# Minibinder replacements at the surface of phosphohistidine phosphatase SixA

The binder covers a largely helical face of phosphohistidine phosphatase SixA from Nitrospirota, along with neighboring loops. This surface mixes leucine, isoleucine, alanine and glycine with charged and polar residues. The binder has 68 residues, arranged as an N-terminal loop and three helices.

Target sequence: MKLYLLRHGEAKSKDEDPEQALTDNGQAAVLRVASFAQGAGVSAARIVHSGKRRARQTAEIIAGLLKPTPALSASDGLDPMDEPGIWMSRLDEEKQPIMLVGHLPYMGRLASVLLCGNSEKETITFTAGSMLCLHRSTEGAWTVQWMITPAMLR

Starting binder sequence: QRRRDPDDADTPADRAERARDRAENREDDRRFLRRLLRELRRKLRQGPSGEHARILRRLIRLLERMLQ

Backbone model:
């Protein structure tokens, strides 16, 4: 089973935009990641995001390019300071490929608890718009398949 | 109502990524965006569901704005 963890694209500061929508650069970067994902055969039944505008916009860009189109939803448990244990437990129930779109430090902490059992150990560096692909074996062990950043995809 | 959002912080990795992005060829970016726009218009003509159609229309408007 594959899990995709995506940090939202570059967003405006609260001073520029109280809702912190993606910058133009952030939108272009996410479009590059989405195009790569489509061409690489990335498939997800669902894309779930935090509900914050920058995460929703990122998820919408990905969904617009993937084939077939994933179902989109917002969920609790994906905010920057949420505990990763919530989604770690939910992922035990997921049988189809799924994508989560969220924030730092959350995405790093979730990756670390899945990969090494310790949410506080630094394992993966997420730049804005980066997508990490993890695989769960039939025995429940998580491994990294690949990671891409927007800068790699010019 | 929202908690302080720590990913407003600009990390050294984010800054390095942006510096690399600014040095890249923007003409290739525009060709890429035009290709995507054609693809999304084709998908929209295929008659997707209401929610999917709204997403596609929003992305098409985004790409049109970026190409102006």
């Amino acid at each position: 089973m594959k899990l995709y963890l995506l940090r939202h694209g570059e967003a405006k500061s609260k001073d520029e935009d109280p809702e912190q929508a993606l910058t133009d650069n952030g939108q272009a970067a996410v479009l590059r990641v989405a195009s790569f994902a489509q061409g690489a055969g990335v498939s997800a039944a669902r894309i779930v995001h935090s509900g914050k505008r920058r995460a929703r916009q990122t998820a919408e860009i990905i969904a617009g390019l993937l084939k077939p189109t994933p179902a989109l939803s917002a969920s609790d448990g994906l905010d920057p300071m949420d505990e990763p244990g919530i989604w770690m437990s939910r992922l035990d129930e997921e049988k189809q490929p799924i994508m989560l779109v969220g924030h730092l430090p959350y995405m790093g902490r979730l990756a670390s608890v899945l990969l090494c059992g310790n949410s506080e150990k630094e394992t993966i560096t997420f730049t804005a718009g980066s997508m990490l692909c993890l695989h769960r074996s039939t025995e429940g062990a998580w491994t990294v398949q690949w990671m891409i950043t927007p800068a790699m995809l010019r | 109502q929202r908690r302080r959002d720590p990913d407003d912080a600009d990390t050294p990795a984010d800054r390095a990524e942006r510096a690399r992005d600014r040095a890249e060829n923007r003409e290739d970016d525009r060709r890429f965006l035009r290709r995507l726009l054609r693809e999304l218009r084709r998908k929209l003509r295929q008659g997707p569901s209401g929610e999917h159609a709204r997403i596609l229309r929003r992305l098409i408007r985004l790409l049109e704005r970026m190409l102006q």

All structures here are computed, so every effect on binding is a prediction and not a measurement. Each variant is made from the running best and compared with it, beginning with the starting binder. Residues belong to the binder unless marked as the target's.

## 1. D21N

D21N leaves predicted binding unchanged. In the loop after helix 1, D21 forms salt bridges with target R32 and R154, whereas the neutral asparagine only grazes target N25 and R154. D29 picks up a salt bridge to target R32, which may compensate. The starting binder remains the running best.

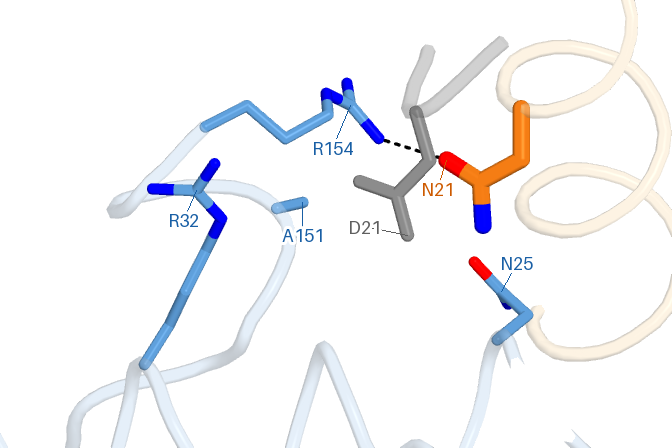
D21N, with the old side chain in gray, the new one in orange, and target N25, R32, A151 and R154 in blue. The close-ups each come from a single predicted structure, whose polar contacts are dashed; some don't hold up in repeat predictions, and the text doesn't count them.

## 2. P6E/K43W/L59I

With P6E/K43W/L59I, predicted binding is improved. On helix 2, W43 gives up the lysine's hydrogen bond to the target G64 backbone but lies against target L65 as well as K67. On helix 3, I59 keeps the leucine's contacts with target I61 and G64 and also reaches L65. In the N-terminal loop, E6 loses the proline's packing on target P80, M81 and P105.

Fuller nonpolar coverage of target L65 is a plausible cause, though no replacement is isolated. All three are carried forward.

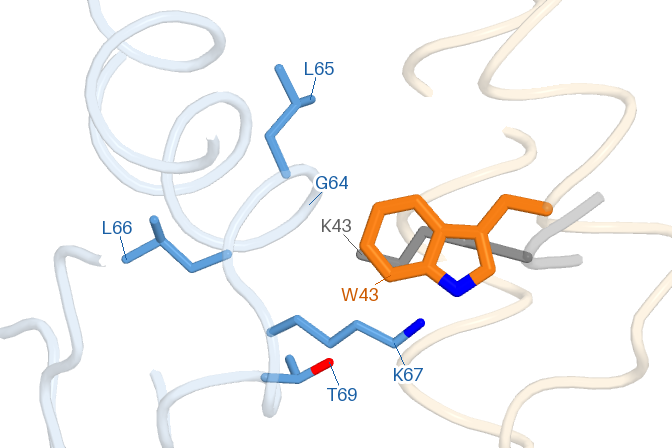
K43W beside target G64, L65, L66, K67 and T69.

## 3. I59A/R65L

I59A/R65L is predicted to be very harmful and is dropped. Both positions are on helix 3, where I59 covers target I61, G64 and L65, while R65 only brushes target D24 and Q27. The variant cannot be placed reliably on the target. Alanine may leave the nonpolar patch uncovered, but R65L could also contribute.

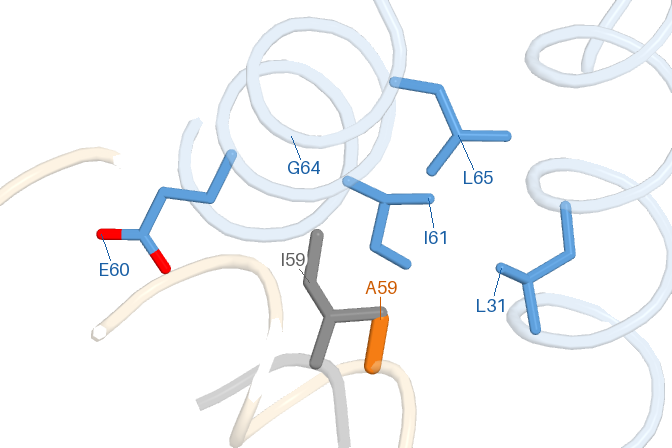
I59A with target L31, E60, I61, G64 and L65.

## 4. I55A

Predicted binding is improved by I55A, which joins the running best. This helix 3 isoleucine skims target E60, G64 and T69, and alanine retains just a light touch on G64. Elsewhere, L63 settles against target L31, while D8 loses contacts with target R7, H8 and H103. Helix 3 may sit better, but the contacts do not clearly explain the gain.

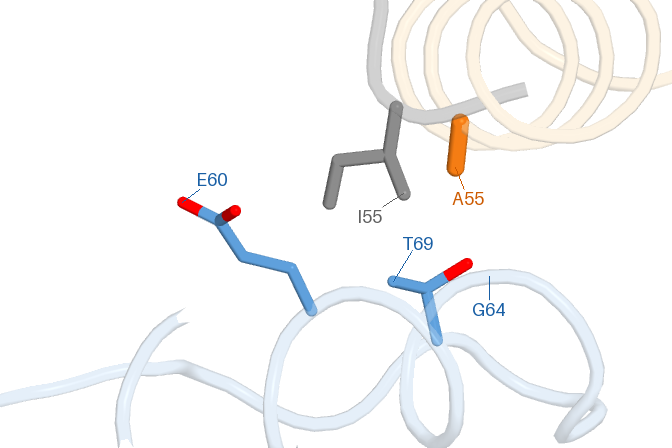
I55A near target E60, G64 and T69.

## 5. L36M/W43R/A55I

L36M/W43R/A55I reduces predicted binding and is not kept. On helix 2, L36 rests on target L31 and L65, but methionine meets target S35 instead. R43 hydrogen-bonds to the target backbone at G64 and L65, yet brings a positive charge close to target K67. The restored I55 makes only glancing contacts.

I59 also loses target L65, and M66 loses target L31. Poorer nonpolar packing and charge repulsion may both contribute.

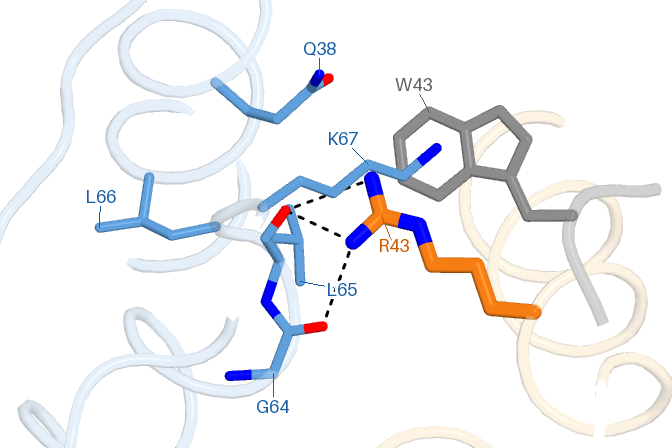
W43R alongside target Q38, G64, L65 and K67.

## 6. R18F/D29E/L62V

For R18F/D29E/L62V, predicted binding is greatly reduced, and the running best stands. Beforehand, R18 on helix 1 grazes target E10, D29 on helix 2 pairs with target R32 and R154, and L62 on helix 3 contacts target I61. No dependable complex emerges afterward. A longer acid might misalign the salt bridges, or valine might fall short of its partner, but the effects cannot be separated.

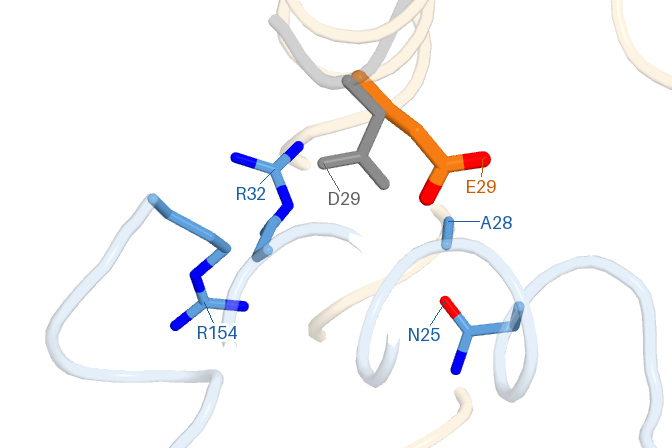
D29E with target N25, A28, R32 and R154.

## 7. E6P/A16R/D21N

E6P/A16R/D21N is predicted to be harmless, but brings no gain and is not adopted. The restored proline packs against target P105, where E6 has no lasting contact. Position 16 on helix 1 stays free of the target, and N21 gives up the salt bridge to target R154. As in variant 1, the charge at position 21 appears dispensable.

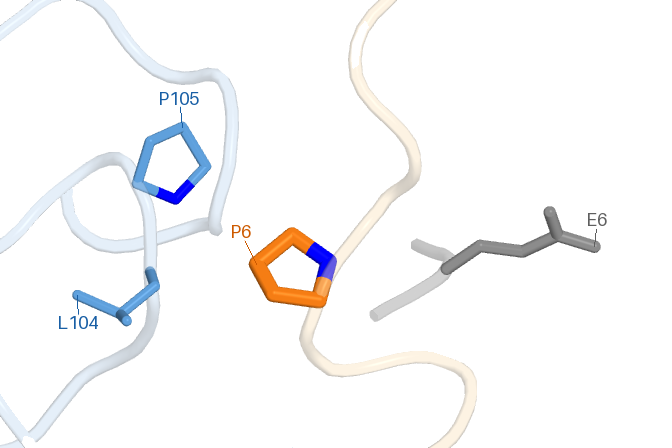
E6P near target L104 and P105, with the old binder laid onto the new pose.

## 8. L36H

L36H sharply reduces predicted binding and is discarded. Leucine spans target L31 and L65, and with histidine the model finds no convincing bound arrangement. A flat, polar ring probably suits these two aliphatic partners poorly. As a lone replacement, it shows that position 36 itself is sensitive.

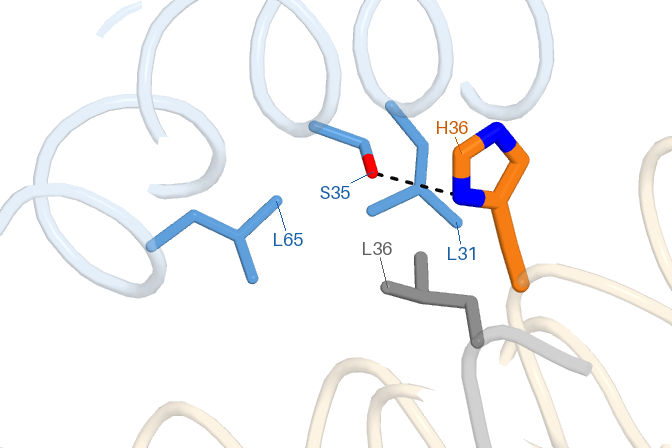
L36H among target L31, S35 and L65.

## 9. E17I/L36F

E17I/L36F is predicted to be very harmful, so neither replacement is kept. It alters E17 on helix 1, which lies against target A151, and the leucine that meets target L31 and L65. The new complex is too uncertain to read contacts from. Phenylalanine is nonpolar but may have the wrong size or shape here, although E17I could share the blame.

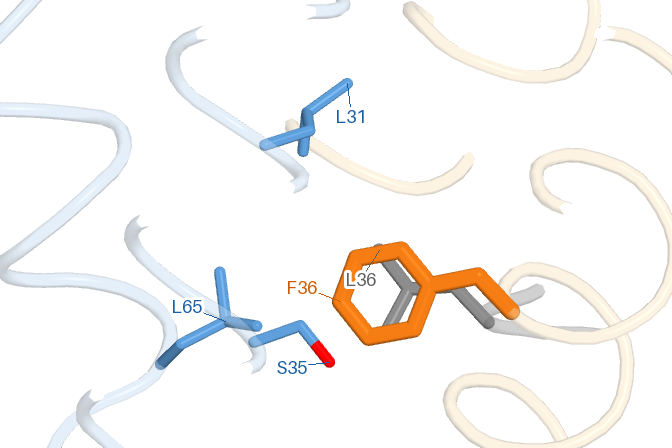
L36F among target L31, S35 and L65.

## 10. A13T/M66R

With A13T/M66R, predicted binding is greatly reduced, and the variant is dropped. A13 on helix 1 hardly reaches target T125 and T127, whereas M66 near the end of helix 3 nestles against target Q27, A28 and L31. No reliable placement is found for the variant. Putting a charge on methionine's largely nonpolar site seems the likelier cause, though it is not tested alone.

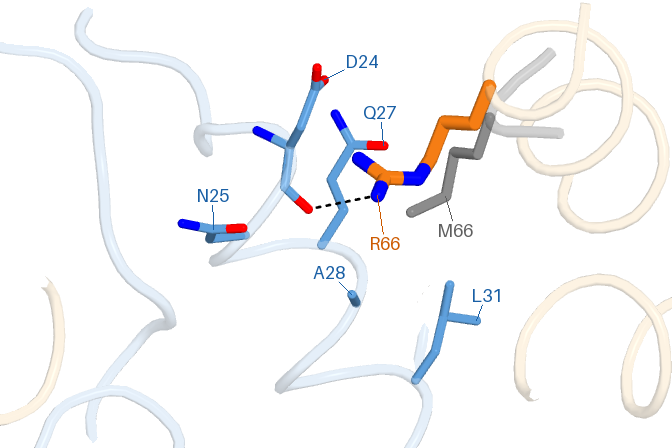
M66R beside target D24, N25, Q27, A28 and L31.

## 11. D5N/T11Y/A55Y

Predicted binding is unchanged by D5N/T11Y/A55Y, and the running best stays. In the N-terminal loop, position 5 has no stable contact either way, and Y11 loses the threonine's faint contact with target R7 and L104. Y55 lies against target G64 and T69, and the binder shifts on the target. A large residue can evidently be accommodated at 55, so the gain in variant 4 is probably not just a matter of size.

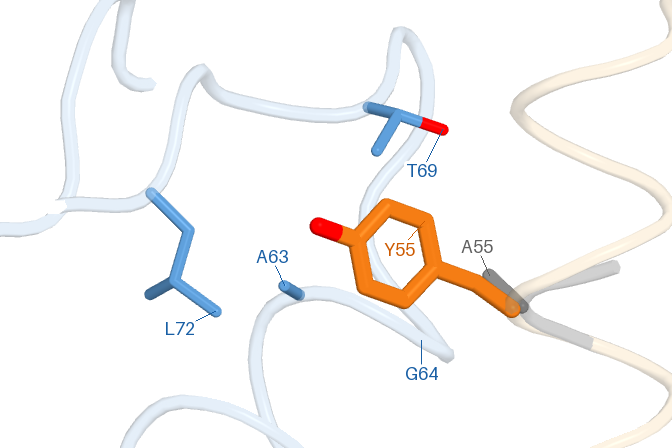
A55Y with target A63, G64, T69 and L72.

## 12. L33Y

L33Y is predicted to be strongly harmful and is not retained. The helix 2 leucine only brushes target L31, while tyrosine presses against target A28. W43 gains contact with target L65 and M66 with target D24, but L36 and M66 both lose target L31, and M66 also leaves target Q27. The larger ring seems to disturb its neighbors' packing.

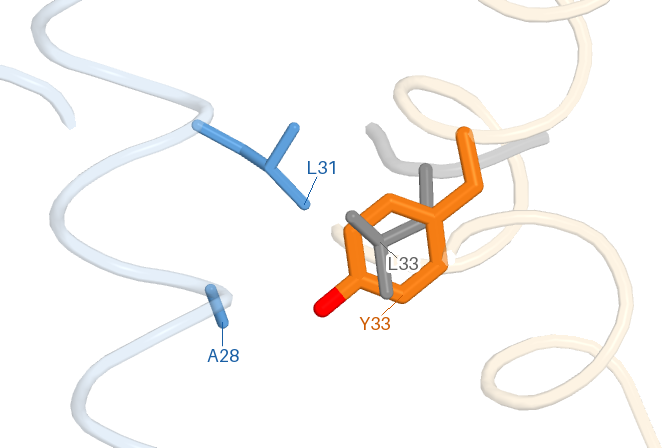
L33Y next to target A28 and L31.

## 13. R3L/E17Y/M66K

R3L/E17Y/M66K greatly reduces predicted binding and is set aside. Several contacts are new: L3 in the N-terminal loop packs against target M81, Y17 hydrogen-bonds to target R32 and reaches P150, and K66 forms a salt bridge with target D24 and a hydrogen bond to its backbone.

However, lysine lacks methionine's packing on target Q27 and L31. Together with variant 10, this suggests that position 66 needs a nonpolar side chain, though neither variant isolates it.

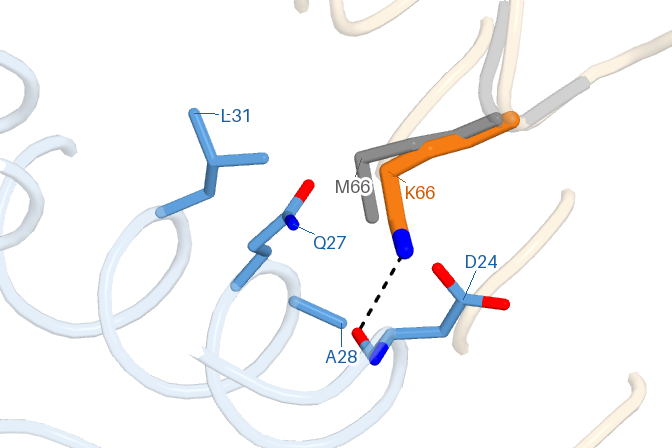
M66K beside target D24, Q27, A28 and L31.

## 14. A9G/H52Q

A9G/H52Q is predicted to be helpful, and both replacements enter the running best. On helix 3, H52 leans on target K67 and hydrogen-bonds to target T69. Glutamine keeps a bond to T69 and also bonds to the target backbone at L66 and T69. Loop position 9 grazes target R7 before and after, and D21 loses its salt bridge to target R154.

A flexible amide matching the target loop's backbone is a reasonable explanation, but an effect of glycine cannot be excluded.

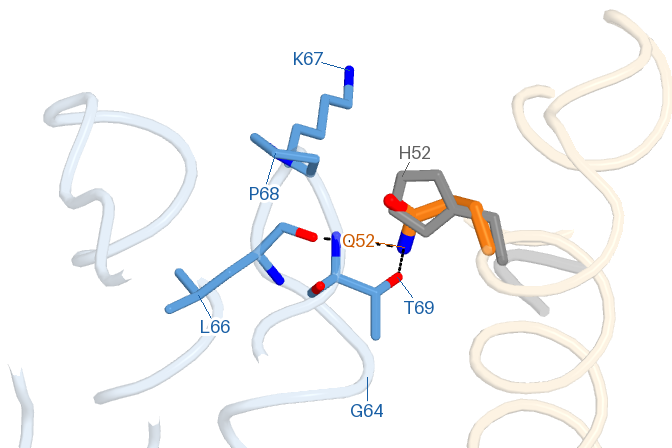
H52Q with target G64, L66, K67, P68 and T69.

## 15. D29W

Predicted binding is reduced by D29W, so aspartate stays. Tryptophan preserves the packing on target A28 but forfeits the salt bridges to target R32 and R154, and binder N25 also loses target R154. New contacts from E17 and L33 do not make up the difference. These arginines appear to prefer a compact polar partner.

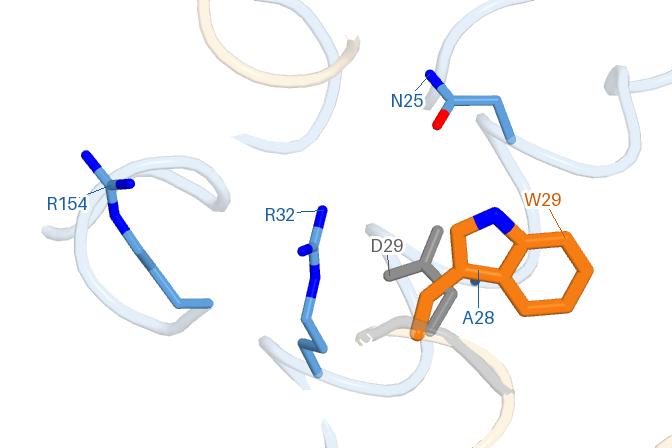
D29W near target N25, A28, R32 and R154.

## 16. E17Q

E17Q is predicted to be harmless and is not carried forward. In the running best, E17 only skims target A151, and glutamine has no persistent contact. The binder shifts, and its N25 gains a hydrogen bond to target R154. The charge at this helix 1 position seems to matter little.

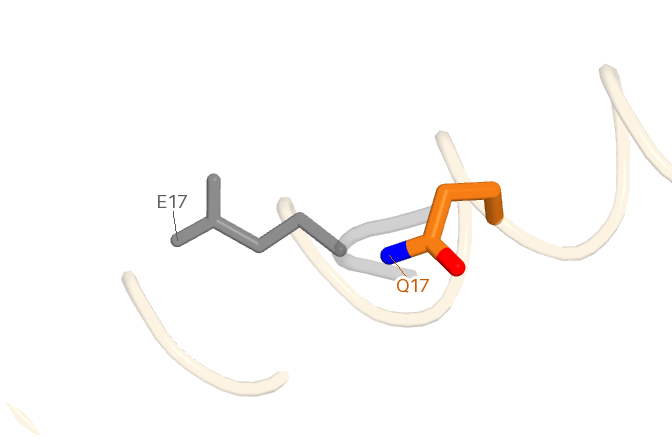
E17Q, with the old binder laid onto the new pose and no target residue close enough to draw.

## 17. R3P

With R3P, predicted binding is unchanged, and the running best keeps arginine. Neither side chain holds a contact with the target. Proline restricts the backbone, but that presumably costs little in a loop so near the N-terminus.

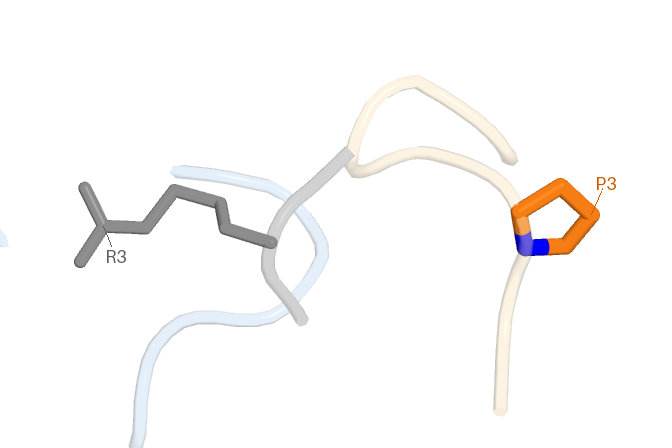
R3P, with the old binder overlaid on the new pose and no target residue near enough to show.

## 18. D29N

D29N leaves predicted binding unchanged and is not adopted. Asparagine still rests on target A28 and exchanges the salt bridges for hydrogen bonds to target N25 and R32. The binder shifts, with D28 pairing with target R154 and R35 approaching the like-charged target R32.

Set beside D29W, this suggests that hydrogen bonding can stand in for charge at position 29, at least when a neighboring acid takes over a salt bridge.

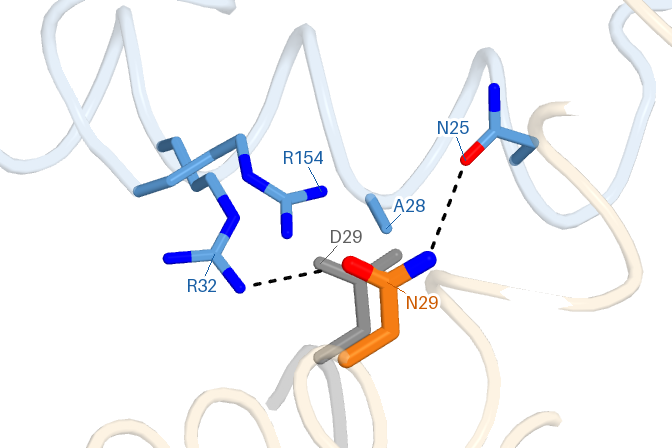
D29N near target N25, A28, R32 and R154.

## 19. D5S/L40Y/Q52M

D5S/L40Y/Q52M is predicted to be very harmful and is discarded. D5 has no regular target partner, L40 on helix 2 lightly touches target L65, and Q52 hydrogen-bonds to target L66 and T69. The variant yields no trustworthy bound structure. Methionine cannot reproduce the amide's bonds, and tyrosine may crowd the interface, so either could account for the loss.

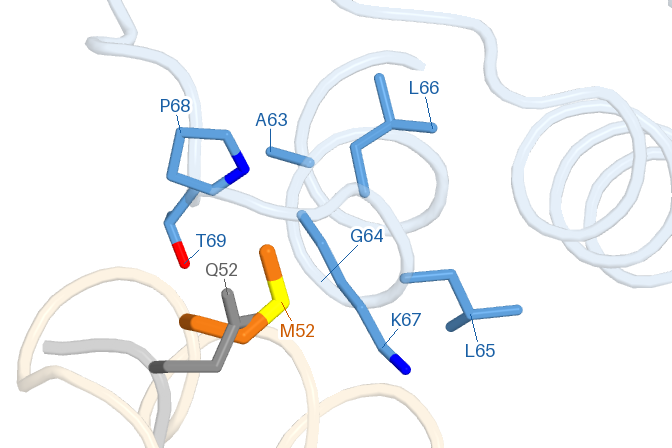
Q52M near target L66, K67, P68 and T69, with the variant laid onto the earlier design's pose.

## The best design and what the target wants

The best design overall is variant 14, which carries P6E/A9G/K43W/H52Q/I55A/L59I. Its predicted binding is greatly improved over the start, and its interface is modeled with confidence.

Final binder sequence: QRRRDEDDGDTPADRAERARDRAENREDDRRFLRRLLRELRRWLRQGPSGEQARALRRIIRLLERMLQ

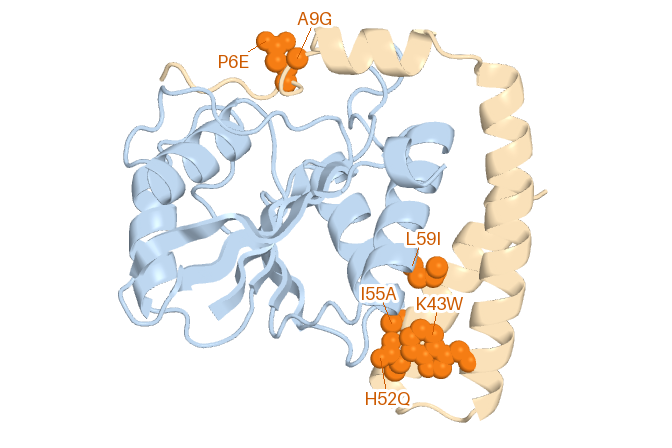
The whole final complex, with the target in pale blue, the binder in pale orange, and side chains that differ from the start as orange spheres.

The predictions favor a closely fitted nonpolar face over target L31, I61, G64 and L65, supplied by F32, L36, I59, L62, L63 and M66. The evidence is most direct for leucine at 36, while support for isoleucine at 59 and methionine at 66 comes from combined replacements. The same caveat applies to W43, which lies against target Q38 and K67.

Around this face, the favored residues are polar: a compact aspartate or asparagine at 29 near target R32, and probably glutamine at 52 for the target backbone at L66 and T69. D8 packs against target P80, H103 and L104, and D14 pairs with target R7, but neither is tested by replacement. Positions 3, 17 and 21 accept some change, and alanine is preferred to isoleucine at 55.

The predictions argue against histidine at 36, tyrosine at 33 and tryptophan at 29, and less directly against alanine at 59 or a positive charge at 43 or 66. Above all, they favor keeping target L31 and L65 covered over gaining contacts elsewhere.